Side-chain swaps in a minibinder against ribosomal protein bL17

The starting design is a helical, 67-residue minibinder that rests its second and third helices, and the loop between them, against large ribosomal subunit protein bL17. All structures and binding effects here are computed, not measured.

Target sequence: MSYINKEGKTTAWRVMTVRQQVSAVLSYGKIQTTLKKAKNTQKRLEKIITIAKVDNFNNRRAVKKWLLNTNSLDVDQLTNHLFKKVAPRFLKRNGGYSRVLKLGVRRGDSTEMAILQLIDATN

Starting binder sequence: SEALKQKVLADYRTFFRQKKAENPGMSRRAILLLFLKMVTMKYPDDFSDEEKDEMQAKMEAIAAELQ

Binder residues L36, V39, F47, K52, M55 and M59 surround target W13, and binder T40 and Q56 hydrogen-bond to it. Binder D49 and D53 form salt bridges with target R14, while binder D45 pairs with target K37. This design is the current lead until a trial improves on it.

True or false: would R29S/M55I favor binding? False; predicted binding is about the same. Binder R29 only grazes target A12, so serine has little contact to lose, and isoleucine takes over methionine's packing against target W13. Binder M41 gains contact with target Q20, but neither swap is kept.

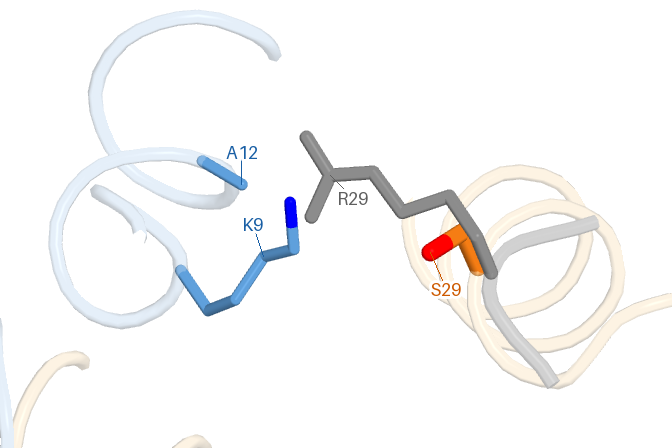
R29S near target K9 and A12, with the old side chain gray, the new one orange and target residues blue. In every panel, a dashed line is a polar contact in that particular model; some don't hold up in repeat predictions, and the text doesn't count them.

Does L36P/T40R make the binder stickier? No, it is predicted to be far less sticky. In helix 2, L36 lies against target A12 and W13, and T40 against target M16, T17 and Q20. The variant has no reliable bound arrangement. Proline may disrupt the helix, or arginine may crowd the interface.

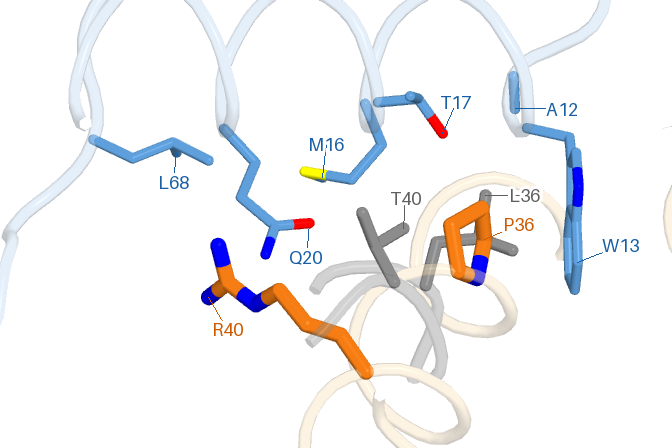
L36P/T40R near target A12, W13, M16, T17 and Q20.

Would you expect L33F/T40W to improve, impair or maintain binding? It likely impairs it greatly. Binder L33 only brushes target A12 and M16, whereas T40 hydrogen-bonds to target W13. No dependable placement emerges. Both pairs that enlarge position 40 fare badly, suggesting limited room, though neither isolates that swap.

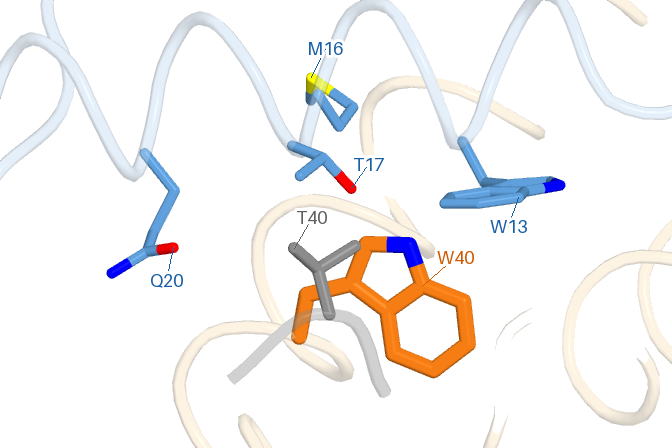
T40W beside target W13, M16, T17 and Q20.

Which label fits D45N: beneficial, detrimental or neutral? Neutral, by prediction, so D45 stays. This binder loop residue loses its salt bridge to target K37, keeps its hydrogen bond to target T33 and adds a backbone hydrogen bond with target R106. Its charge appears dispensable.

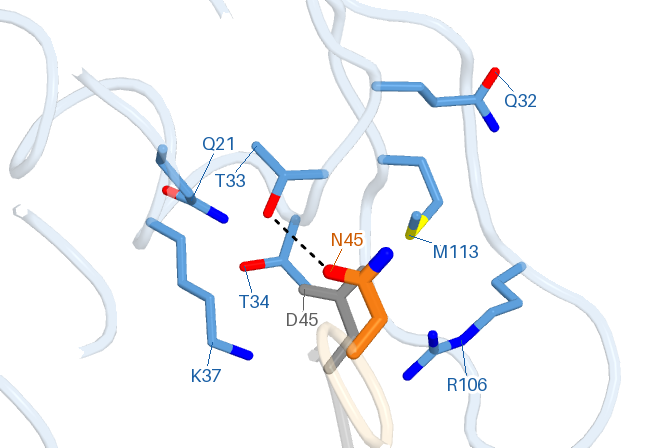
D45N with target T33, K37 and R106.

Were the binder to carry D53A, how would it fare? Likely worse than the current lead. From helix 3, aspartate hydrogen-bonds to target T11 and pairs with positively charged target R14. Alanine can do neither and merely skims T11, which probably explains the loss.

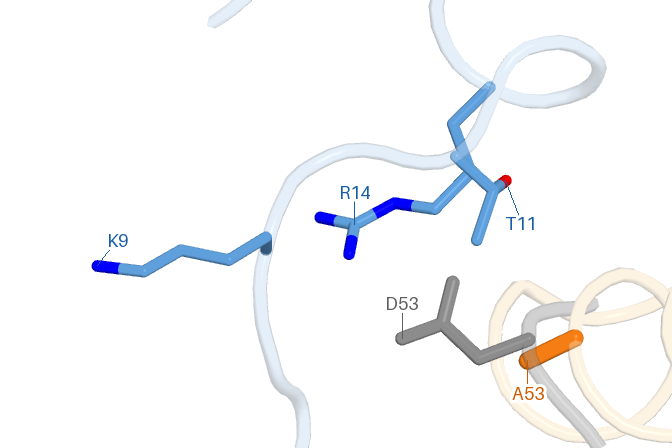
D53A beside target T11 and R14.

What consequence does L36A/P44Y have? Predicted binding becomes much weaker, and the variant cannot be placed with confidence. Alanine may sacrifice leucine's packing against target A12 and W13. Binder P44 has little contact with target K37, but its rigid ring may shape the loop, so either swap could be responsible.

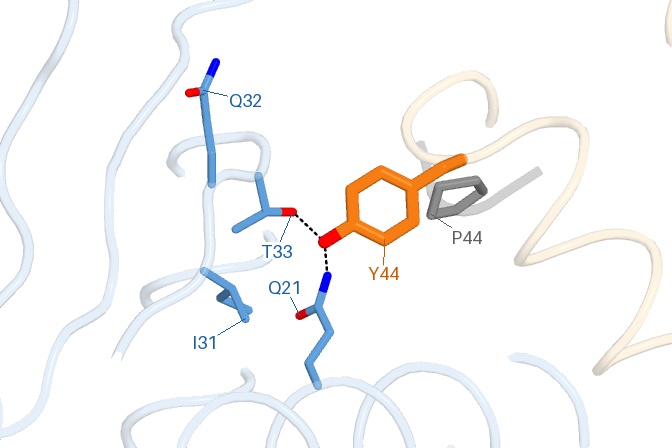
P44Y near target Q21, I31, Q32 and T33.

True or false: would D49T/D53E favor binding? False; it is predicted to disfavor binding strongly, leaving no trustworthy complex. Both binder aspartates pair with target R14. Threonine removes one charge, and glutamate's extra length may misplace the other.

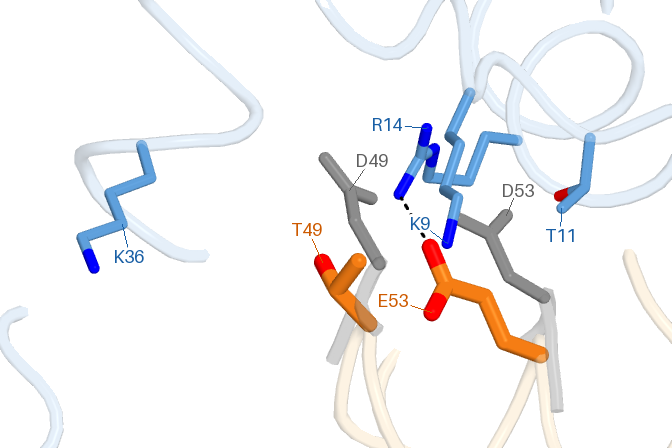
D49T/D53E around target T11, R14 and K36.

Does D49Y make the binder stickier? Yes, it is predicted to be far stickier, and it becomes the current lead. Aspartate at this helix 3 position engages only target R14. Tyrosine gives up the salt bridge but lies against target R14, T17, K36, K37 and N40, hydrogen-bonding to N40. Its broad ring and polar tip apparently more than repay the lost charge and binder D53's lost packing against target T11.

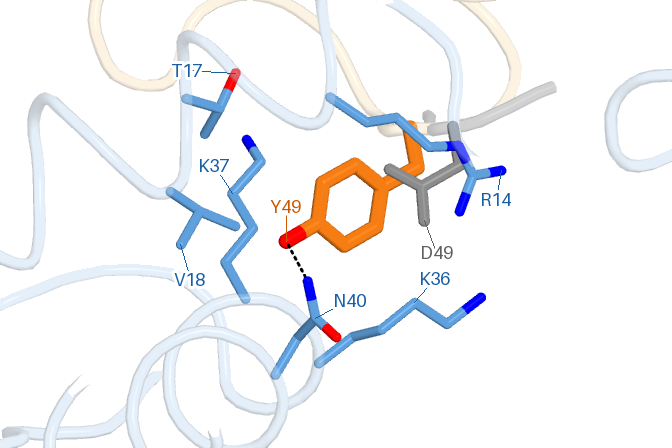
D49Y among target R14, T17, K36, K37 and N40.

Is K52W likely to improve, impair or maintain binding? It likely impairs it severely. Tryptophan still meets target W13 but loses lysine's hydrogen bond to target T17. Binder V39 loses its contact with W13, and binder T40 its hydrogen bond there, while helix 2 gains hydrogen bonds to target Q20. The bulky ring seems to disturb the fit around W13.

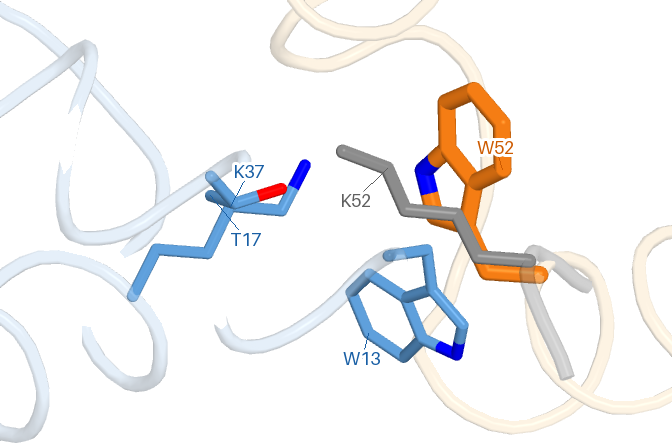
K52W beside target W13, T17 and K37.

Is Q56S beneficial, detrimental or neutral? Detrimental, as modelled. Glutamine reaches from helix 3 to hydrogen-bond with the backbone of target A12 and W13. Serine is also polar but scarcely reaches W13, so length probably matters.

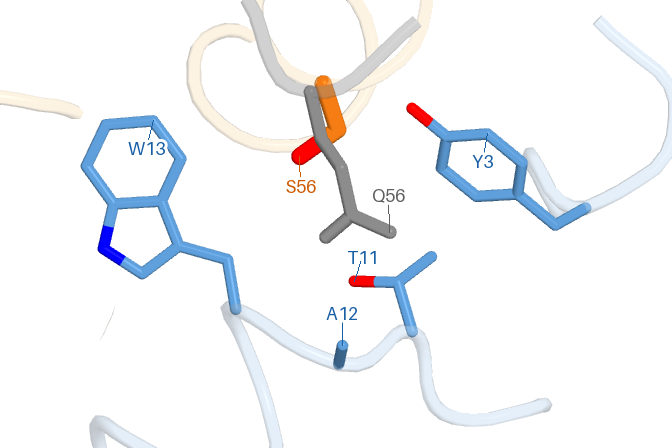
Q56S near target A12 and W13.

How would a binder carrying D53T fare? Likely far worse than the current lead. Threonine touches target T11 and hydrogen-bonds to target R14, but aspartate's salt bridge to R14 and hydrogen bond to T11 disappear. Binder K37 also loses contact with target L68. A neutral hydroxyl seems a poor substitute for the carboxylate.

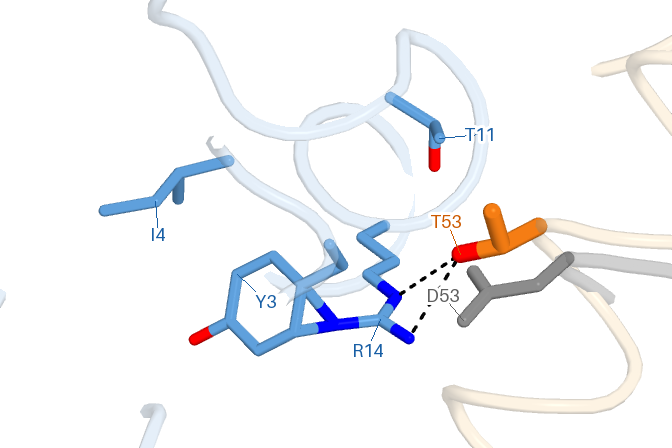
D53T beside target T11 and R14.

What does D45N do now that the binder carries Y49? Predicted binding is essentially unchanged, and the swap is not kept. Asparagine again loses the salt bridge to target K37 and holds target T33, adding backbone hydrogen bonds with target Q32 and R106. These may offset the missing charge.

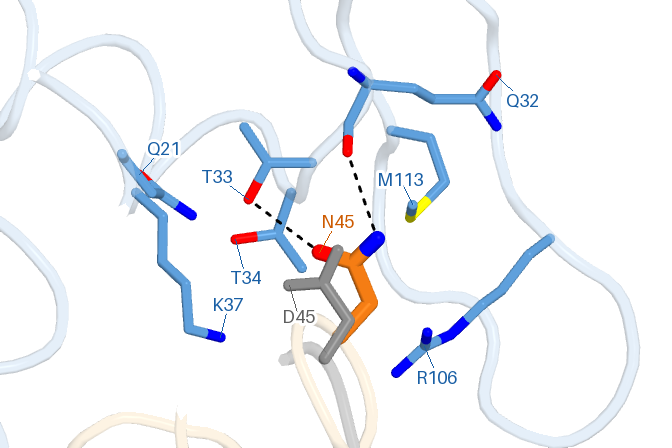
D45N with target Q32, T33, K37 and R106.

True or false: would Y49Q/E54D favor binding? False; computed binding is much poorer, with no reliable docked position. Binder E54 has no lasting target contact, so suspicion falls on losing tyrosine's broad packing, although this pair cannot separate the two effects.

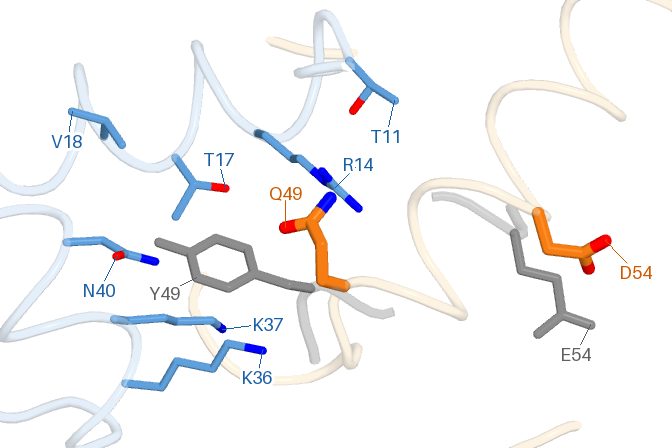
Y49Q/E54D with target R14, K36, K37 and N40.

Does F47W/K52M make the binder stickier? Yes, it is predicted to be stickier, and both swaps join D49Y in the current lead. Binder W47 preserves phenylalanine's packing against target W13 and its backbone hydrogen bond with target K37. Binder M52 gives up the hydrogen bond to target T17, but rests against target W13 and R14 and removes a positive charge near target K37. That target lysine loses its salt bridge with binder D45 and gains a backbone hydrogen bond with binder P44. Less repulsion and better packing may both help, but neither swap can be credited alone.

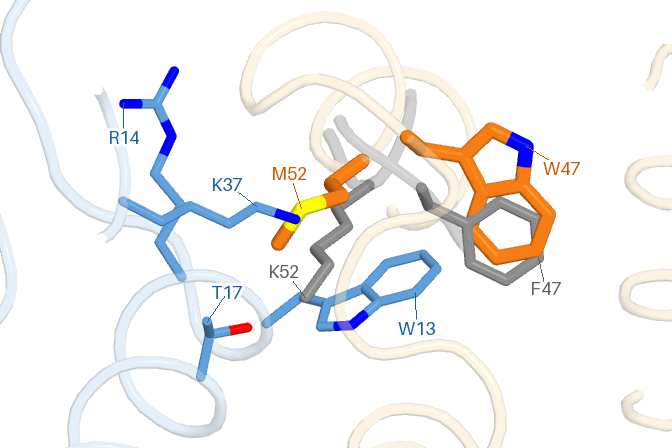
F47W/K52M around target W13, R14, T17 and K37.

Would you estimate that R29V/D53W improves, impairs or maintains binding? It likely impairs it greatly. Valine drops the contact that binder R29 now makes with target Y3. Tryptophan lies against target K6 and T10 in place of aspartate's bonds to T11 and R14. Binder T40 also loses its hydrogen bond to target W13, and new salt bridges from the binder's loop apparently cannot compensate.

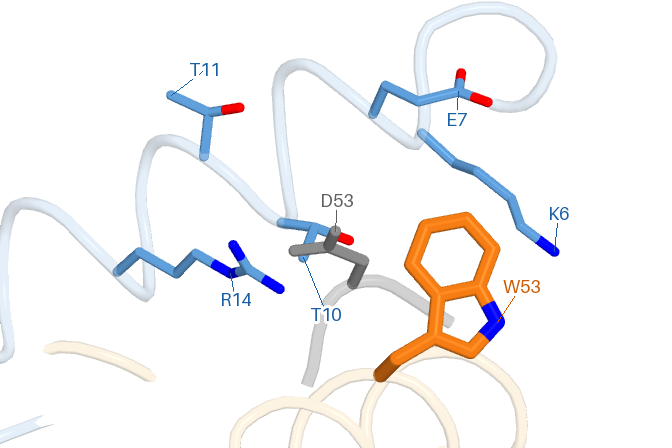
D53W near target K6, T10, T11 and R14.

Which label suits V39Y/D53W: beneficial, detrimental or neutral? Strongly detrimental, by prediction, with no convincing bound structure. Tyrosine may be too large where binder V39 meets target W13, and tryptophan removes the charge that pairs with target R14. The single swaps at binder position 53 make the latter a plausible contributor.

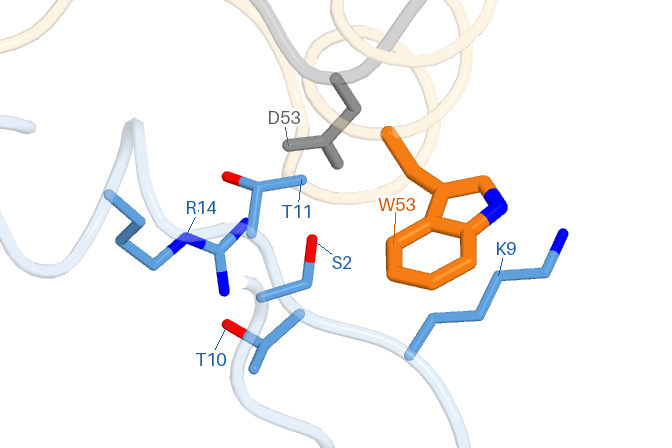
D53W near target K9, T10, T11 and R14.

Were the binder to carry Y49Q alone, how would it fare? Likely far worse than the current lead, and its placement becomes uncertain. Here tyrosine contacts target R14, K37 and N40. Glutamine can hydrogen-bond, but offers neither that aromatic surface nor the original aspartate's charge, which may explain the drop.

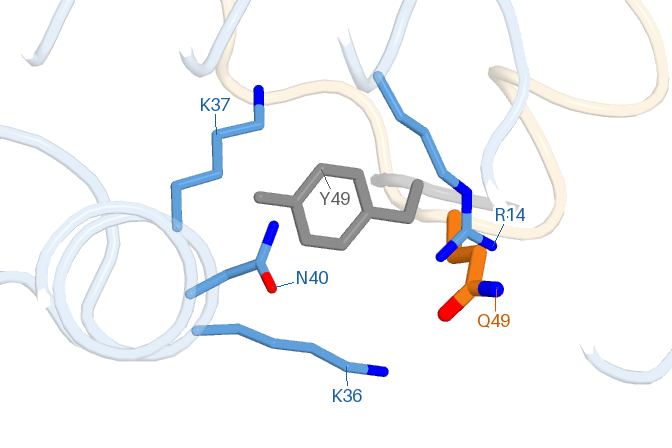
Y49Q, overlaid on the earlier design's pose, with target R14, K36, K37 and N40.

The best design overall carries F47W/D49Y/K52M. It has a confidently modelled interface and is predicted to bind far better than the start.

Final binder sequence: SEALKQKVLADYRTFFRQKKAENPGMSRRAILLLFLKMVTMKYPDDWSYEEMDEMQAKMEAIAAELQ

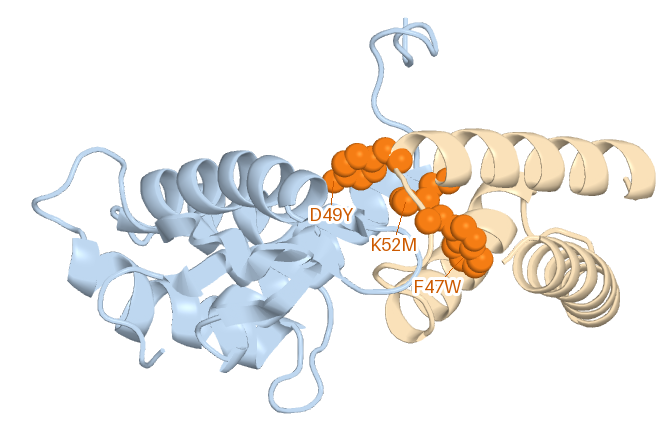
The final complex, with the target pale blue, the binder pale orange and the side chains changed by F47W/D49Y/K52M as orange spheres.

The predictions favor a snug, mostly nonpolar enclosure for target W13, built from binder L36, V39, W47, M52, M55 and M59, with W47 and M52 supported only as a pair. Around it, they favor tyrosine at binder position 49 to reach target R14, K37 and N40, aspartate at 53 for target T11 and R14, glutamine at 56 for the target backbone, and probably a small polar residue at 40. Binder position 45 accepts aspartate or asparagine, and R29S/M55I is tolerated in the starting design.

The predictions disfavor removing the charge at binder position 53, shortening 56, and placing glutamine at 49 or tryptophan at 52. Paired swaps also caution, less conclusively, against proline or alanine at 36 and bulky side chains at 39 or 40.